# Reshaping a minibinder for a fungal protein surface, mutation by mutation

An aspartate stood out at this binding site, a negative charge set beside a tryptophan on a largely aromatic, helical surface. It belonged to the target, a fungal-type protein kinase domain-containing protein from Sanghuangporus baumii.

Target sequence: MAIDLLEKETPLHRERFDWESFFYVICWTGTHYSNGVEIKTNALKTWDTDDDGTLSEVKQSVLFGVSRPNLRIRFTDFYKPLISSWIDDMQSMFLAADQARKKFVHAKAANPEEDTLGFYETLGGHVTWDKVWKILKN

Starting minibinder, 72 residues: SMMLRMHIKFLNFFKRIVKKKGEDEIAKKLEKAIEKADSIDKAKKLSAASLEYAVQKDKKKFLDFLDKFINQ

Modelled complex:
């Protein structure tokens, strides 16, 4: 029941899945809906898949790979206010969290005995309810 | 499907946000609407309407949508 069992849970398994799902839905809706009606577009067409592995890779690419210029152009005018109110700040938060995760993985390799459960719940405190609320209350 | 689950997670999280903003009536109706979102098409429509409310902050329009959505 050692550290190895705890580490089989990846960052994609934690609360981050919920907030990645939230980010995906905002981006998909913002590019595919206008005035309550789904429009025809090729925006984010690689996201239109039921394959869990591919969809997970697409979400990570958007969160960390920063497709922001293409995303901003493809948002319908109806949802464009969400880019400045929510999307930019959420991407900044996820970028900081990914940087902390990389640092934690490096430190974990040097000190394998360290407890990992607390880190992955919030990615070192970077992705918390309070921080998400601070973004979304606006 | 994965997409349906992602929409349901978003909708439950959005409910938590509006409840914390003090919009208890919206949160209660949204909870009922989420129970009715049993297909990807319904979940997509509910998510789009929720985000419309986030942008426009038109409480009456969103409550009217939720009432119709629950009763379909």
């Amino acid at each position: 029941m050692a550290i190895d069992l705890l580490e089989k849970e990846t960052p994609l398994h934690r609360e981050r899945f919920d907030w990645e799902s939230f980010f995906y839905v905002i981006c998909w809706t913002g590019t595919h809906y206008s005035n309550g009606v789904e429009i025809k577009t090729n925006a984010l067409k690689t996201w239109d898949t039921d394959d869990d592995g591919t969809l997970s890779e697409v979400k990570q690419s958007v969160l960390f790979g920063v497709s922001r210029p293409n995303l901003r152009i493809r948002f319908t005018d109806f949802y464009k206010p969400l880019i400045s109110s929510w999307i930019d700040d959420m991407q900044s938060m996820f970028l900081a969290a990914d940087q902390a995760r990389k640092k934690f993985v490096h430190a974990k390799a040097a000190n394998p005995e360290e407890d990992t459960l607390g880190f992955y719940e919030t990615l070192g405190g970077h992705v918390t309810w309070d921080k998400v609320w601070k973004i979304l209350k606006n | 499907s994965m997409m349906l689950r992602m929409h349901i997670k978003f909708l439950n999280f959005f409910k938590r946000i509006v409840k914390k903003k003090g919009e208890d009536e919206i949160a209660k109706k949204l909870e009922k609407a989420i129970e009715k979102a049993d297909s990807i098409d319904k979940a997509k429509k509910l998510s789009a309407a929720s985000l419309e409310y986030a942008v426009q902050k038109d409480k009456k329009k969103f409550l009217d949508f939720l009432d119709k959505f629950i009763n379909q």

The binder met the target through its first and third helices. Each trial mutated the current lead, the best design up to that point, and was judged against it. All structures and effects came from computation, and none was measured in an experiment.

## Trial 1: Leu51→Arg and Lys57→Arg

Predicted binding was sharply reduced by Leu51→Arg in helix 3 together with Lys57→Arg in the following loop. Leu51 had nestled among the target's Ile26, Thr29, Tyr79 and Leu82, whereas Lys57 had only grazed target Asn138. The variant could not be placed reliably on the target. Forcing a charge into a mostly nonpolar pocket was the likely cause, although the two mutations were not separated.

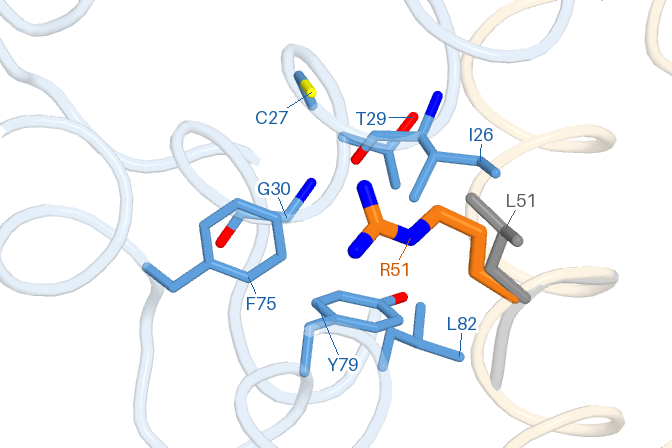
Leu51→Arg, overlaid on the earlier design's pose, with the old side chain in gray, the new one in orange and target residues including Ile26, Thr29, Tyr79 and Leu82 in blue. Only one of the repeated predictions is pictured each time, with dashes for its possible hydrogen bonds; the text follows the consensus of the predictions, so the two can differ.

## Trial 2: Arg16→Glu

Arg16→Glu, a charge reversal in helix 1, left predicted binding essentially unchanged. The arginine had rested against target Trp129, while the glutamate found no lasting partner. Arginine often pairs well with an aromatic ring, but this pairing apparently contributed little.

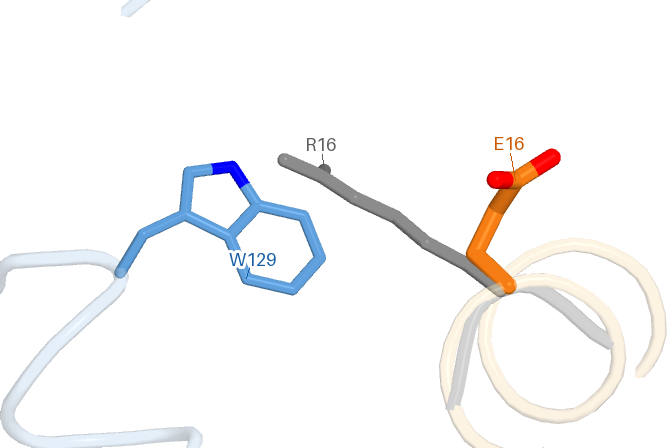
Arg16→Glu beside target Trp129.

## Trial 3: Leu51→Arg and Gln56→Arg

Combining Leu51→Arg with Gln56→Arg, both in helix 3, was computed to be strongly unfavorable. Leu51 had occupied its pocket and Gln56 had leaned on target Phe78, but no dependable binding arrangement emerged for the variant. Arg51 was common to this trial and the first, which strengthened the suspicion that the pocket could not accommodate a long, charged side chain.

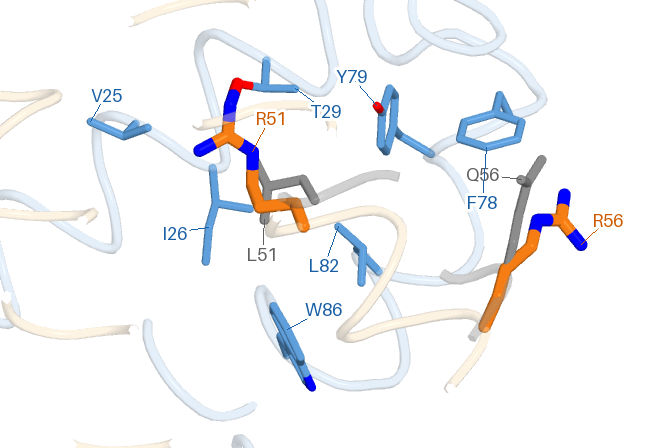
Leu51→Arg and Gln56→Arg with target residues including Ile26, Thr29, Phe78, Tyr79 and Leu82.

## Trial 4: Phe10→Tyr

With Phe10→Tyr in helix 1, predicted affinity stayed about level. The tyrosine kept the phenylalanine's contacts with target Phe22 and Val25 and also reached Ile26. Retaining the ring seemed to preserve the nonpolar packing, and the added hydroxyl brought no evident advantage.

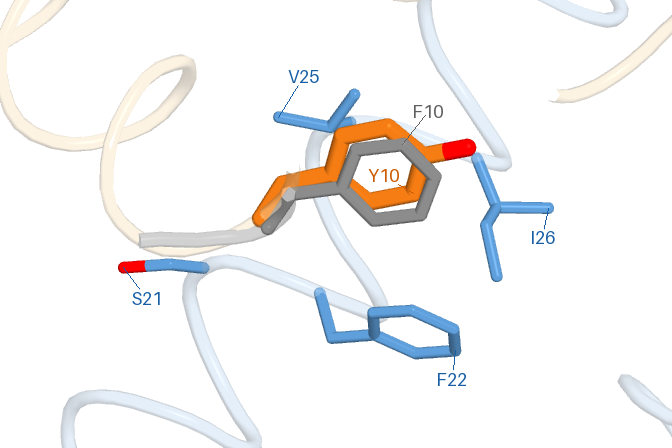
Phe10→Tyr among target Ser21, Phe22, Val25 and Ile26.

## Trial 5: Leu51→Ser and Glu52→Asp

The predicted effect of Leu51→Ser with Glu52→Asp, neighbors in helix 3, was negative. Of the pocket that had surrounded the leucine, the small serine touched only target Tyr79. The binder's new aspartate kept the glutamate's contact with target Phe78 and added hydrogen bonds to Tyr79 and the Gly36 backbone, while binder Ala48 lost its backbone hydrogen bond to Tyr79. The loss of hydrophobic packing probably outweighed whatever the new polar contacts offered.

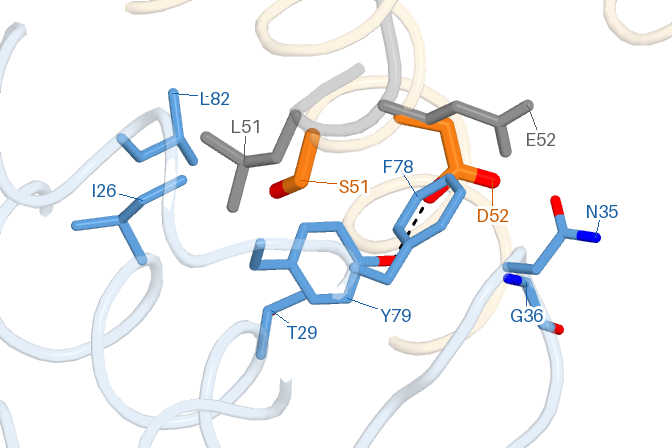
Leu51→Ser and Glu52→Asp with target residues including Ile26, Gly36, Phe78, Tyr79 and Leu82.

## Trial 6: Lys21→Glu and Lys57→Asp

Lys21→Glu in helix 1 and Lys57→Asp in the loop gave lower predicted affinity. Lys21 had lain along target Trp133 and Lys137 and formed a hydrogen bond to the backbone of Leu136. Glutamate, which cannot donate such a bond to a carbonyl, kept only Trp133, and binder Asp57 had no stable contact. The lost bond was a plausible cause, though the effect of reversing two charges at once could not be excluded.

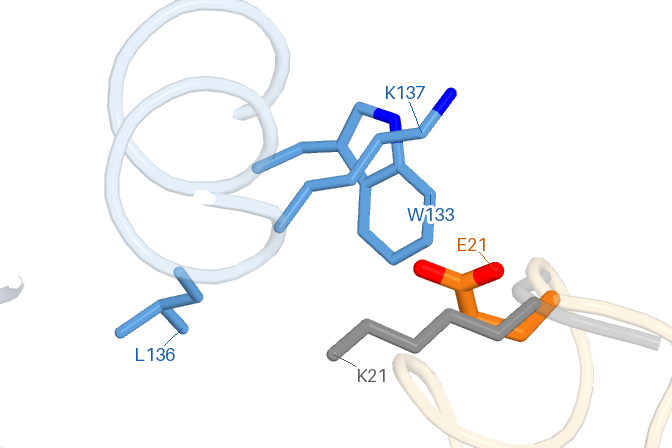
Lys21→Glu beside target Trp133, Leu136 and Lys137.

## Trial 7: Arg16→Trp and Lys57→Gln

Arg16→Trp in helix 1, paired with Lys57→Gln in the loop, was computed to be neutral. The tryptophan touched target Pro11 in place of Trp129, and the glutamine gave up the lysine's faint contact with target Asn138. Elsewhere, some packing was gained and some lost. The larger ring appeared to redistribute contacts without a net benefit, and the starting design remained the current lead.

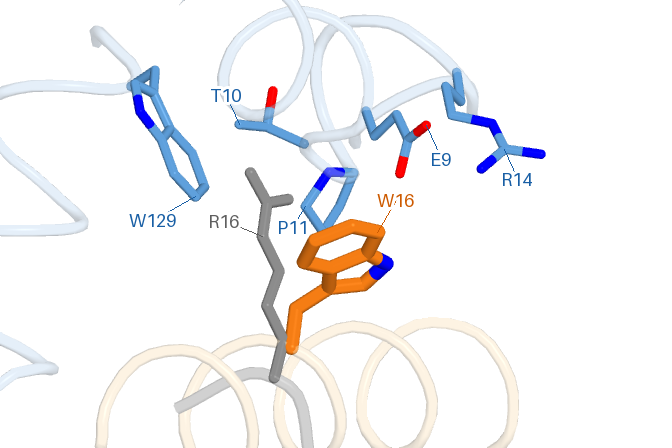
Arg16→Trp with target residues including Pro11, Arg14 and Trp129.

## Trial 8: Leu4→Tyr and Glu52→Thr

Predicted binding was improved by Leu4→Tyr in helix 1 with Glu52→Thr in helix 3, and this variant became the current lead. Position 4 had no persistent target contact before or after. Thr52 stayed against target Phe78 and added hydrogen bonds to Tyr79 and the Gly36 backbone. Nearby, binder Ala48 gained contact with target Gly36 and binder Lys61 bonded to target Asn35, although binder Val55 left target Pro81.

A short polar side chain plausibly suited the space between the target's loop and Tyr79. Aspartate had made similar bonds in trial 5, where the loss of Leu51 may have masked any benefit. Neither mutation was tried alone, however, so the gain belonged to the pair.

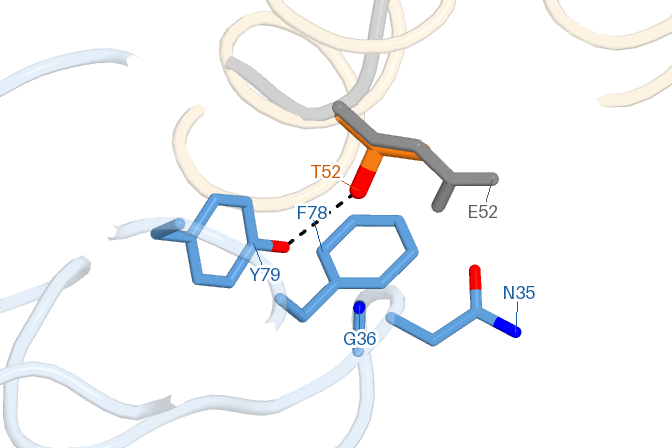
Glu52→Thr among target Asn35, Gly36, Phe78 and Tyr79.

## Trial 9: Arg16→Tyr

On the new current lead, Arg16→Tyr made no appreciable difference to predicted binding. The tyrosine lost the arginine's contact with target Trp129 and settled on nothing else. An acidic residue and two aromatic ones had now been tolerated, suggesting that this helix 1 position was peripheral.

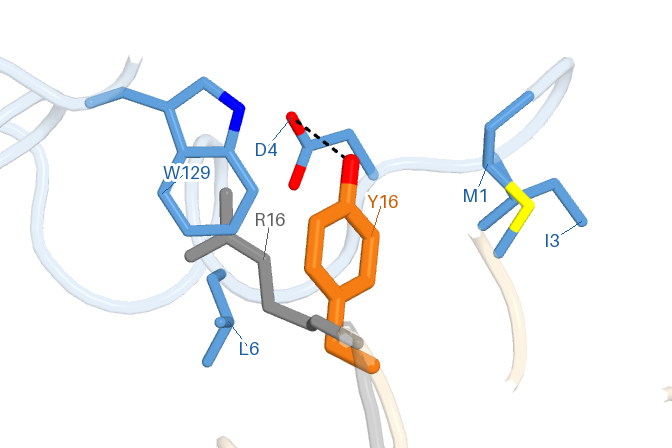
Arg16→Tyr with target Met1, Ile3, Asp4, Leu6 and Trp129.

## Trial 10: Ile17→Val

Ile17→Val in helix 1 was expected neither to help nor to hurt. Shorter by one carbon, valine still met target Trp133 and Leu136 but no longer reached Trp129. The remaining hydrophobic contacts were apparently sufficient.

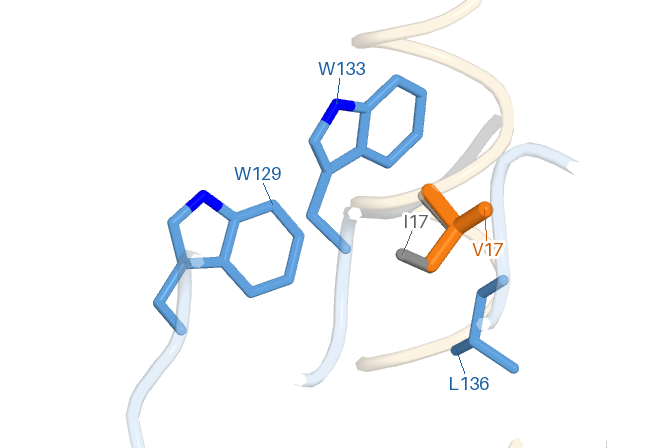
Ile17→Val against target Trp129, Trp133 and Leu136.

## Trial 11: Phe10→Arg

Phe10→Arg in helix 1 had a large negative predicted effect. The arginine still lay against target Phe22 and Val25 and also touched Ser21, but binder Lys9 lost its salt bridge to target Asp18. Binder Met2 and Met6 also lost contact with target Asp52 and Ser21, respectively. Since tyrosine had been tolerated, the likely problem was a charge where a ring had covered nonpolar surface. Touching the same residues did not make the chemistry equivalent.

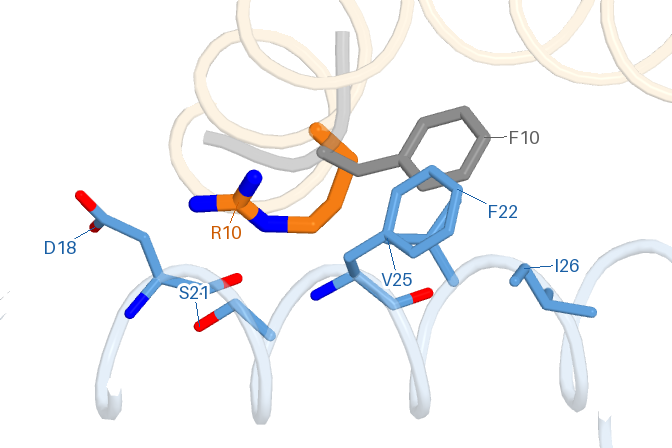
Phe10→Arg among target Asp18, Ser21, Phe22, Val25 and Ile26.

## Trial 12: Lys20→Met

Predicted affinity held steady after Lys20→Met in helix 1. Both side chains lay across target Trp129 and Trp133. This suggested that the lysine served mainly through its hydrocarbon stem, which methionine could mimic without the charge.

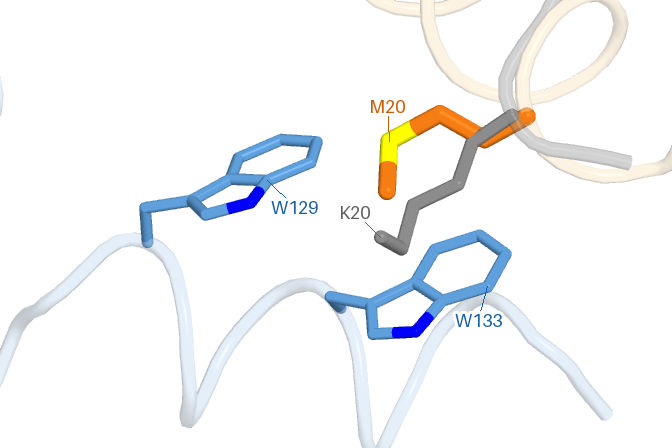
Lys20→Met beside target Trp129 and Trp133.

## Trial 13: Met2→Tyr

Met2→Tyr, at the start of helix 1, had a neutral predicted effect. Methionine had touched target Asp52 and Leu55. Tyrosine kept Leu55 and exchanged Asp52 for Lys59, with which it formed a hydrogen bond. A bond at the edge of an interface competes with water, which may explain why it added so little.

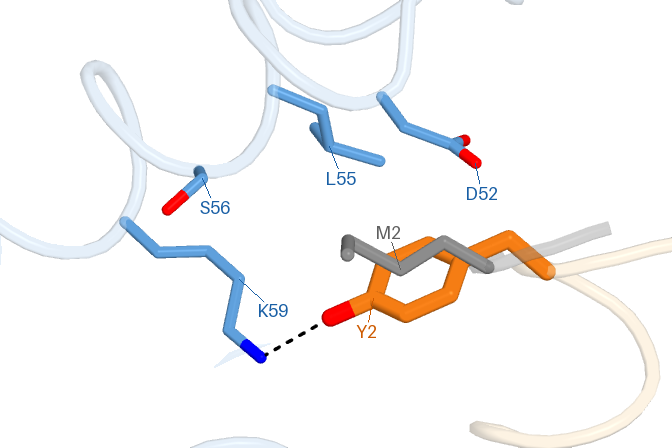
Met2→Tyr with target Asp52, Leu55, Ser56 and Lys59.

## Trial 14: Met6→Phe and Ala48→Val

Together, Met6→Phe in helix 1 and Ala48→Val in helix 3 left predicted binding about the same. Phe6 retained target Ser21 and Tyr24 and extended to Leu55 and Lys59. Val48 added target Thr29 to the alanine's contacts with Tyr33 and Gly36, but lost the backbone hydrogen bond to Tyr79. The bond between binder Lys61 and target Asn35 also disappeared, so extra packing may have been offset by lost polar contacts.

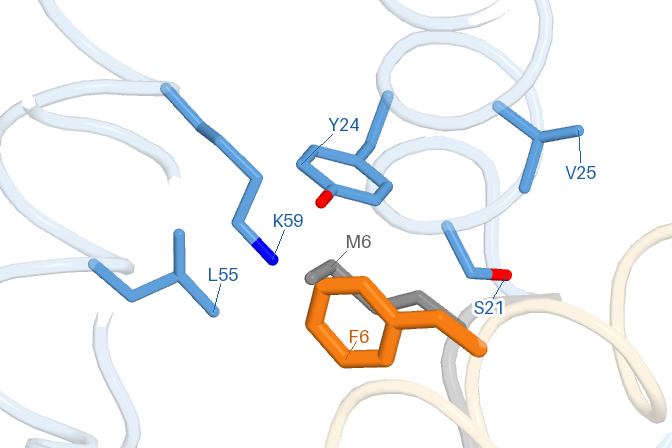
Met6→Phe among target Ser21, Tyr24, Val25, Leu55 and Lys59.

## Trial 15: Phe13→Gln

Phe13→Gln in helix 1 was computed to be favorable, and it joined Tyr4 and Thr52 in the current lead. The phenylalanine had contacted target Phe22, Trp129, Val132 and Leu136. Glutamine kept Phe22, settled against Asp18 and Trp19, and formed a hydrogen bond to Asp18. In addition, binder Phe14 now reached target Trp86, and binder Ile17 reached target Trp19.

Giving up an aromatic contact is often costly. Here the amide offered the target's aspartate a hydrogen bond donor while neighboring residues supplied new hydrophobic packing, a combination that probably accounted for the gain.

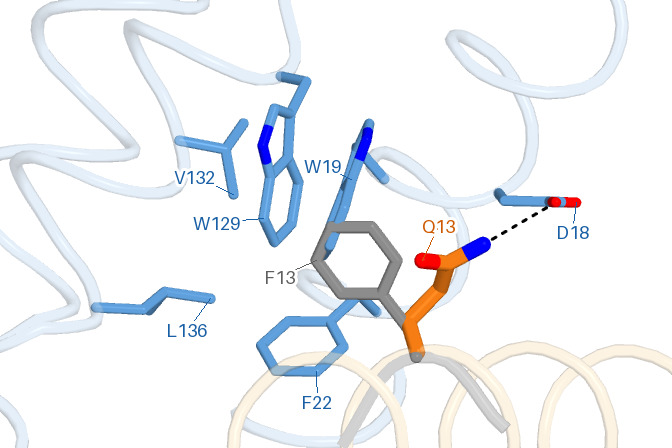
Phe13→Gln with target Asp18, Trp19, Phe22, Trp129, Val132 and Leu136.

## Trial 16: Gln56→Leu

Predicted affinity was little changed by Gln56→Leu at the end of helix 3. Leucine rested on target Phe78 as glutamine had. Binder Val55 also gained contact with that ring, while binder Met3 lost target Tyr24. A more hydrophobic partner for Phe78 seemed to offer no net advantage, and the mutation was not kept.

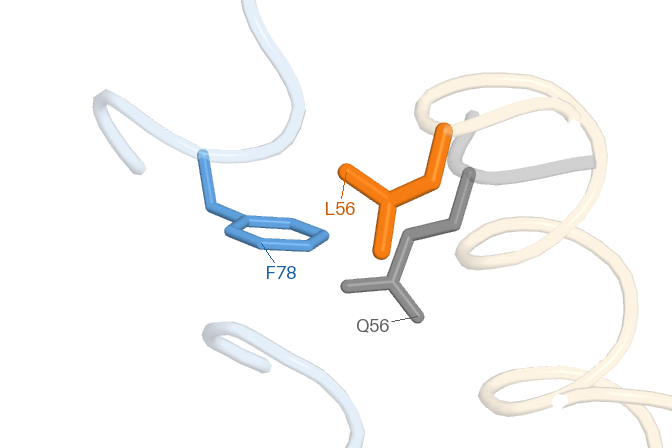
Gln56→Leu beside target Phe78.

## Trial 17: Asp64→Asn

Asp64→Asn in helix 4 left predicted binding unchanged, and the current lead stood. Neither residue engaged the target consistently, so removing the charge presumably had little to act on.

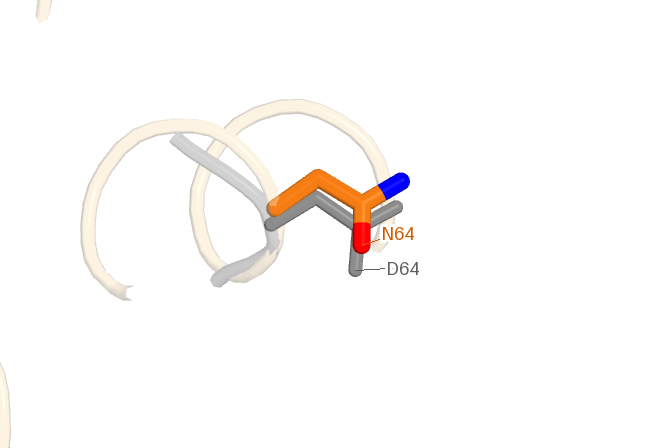
Asp64→Asn, with no target residue near enough to be drawn.

## The final design

The best design was the one from trial 15, carrying Leu4→Tyr, Phe13→Gln and Glu52→Thr. Its predicted binding was greatly improved over the start, and its interface was modelled with confidence.

Final sequence: SMMYRMHIKFLNQFKRIVKKKGEDEIAKKLEKAIEKADSIDKAKKLSAASLTYAVQKDKKKFLDFLDKFINQ

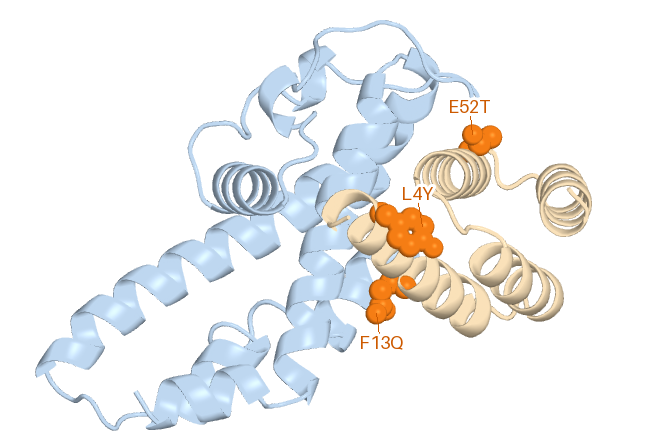
The whole final complex, with the target in pale blue, the binder in pale orange and the side chains that differ from the start as orange spheres.

## What this target wants from a binder

The predictions favored two hydrophobic anchors on the binder: leucine at position 51, in the pocket of target Ile26, Thr29, Tyr79 and Leu82, and an aromatic ring at position 10, over target Phe22 and Val25. Beside these they favored neutral polar side chains with specific partners. Glutamine at 13 bonded to target Asp18, and threonine at 52, introduced only together with Tyr4, bonded to target Tyr79.

Near the target's Trp133, the models accepted isoleucine or valine at binder position 17 and lysine or methionine at 20, and they supported keeping lysine at 21. Binder positions 2, 6, 16, 48, 56 and 64 tolerated the replacements tried without a predicted gain.

The predictions argued most strongly against arginine at either anchor, though position 51 was only ever changed alongside another. They also disfavored the pair that shrank Leu51 to serine and the pair that made positions 21 and 57 acidic.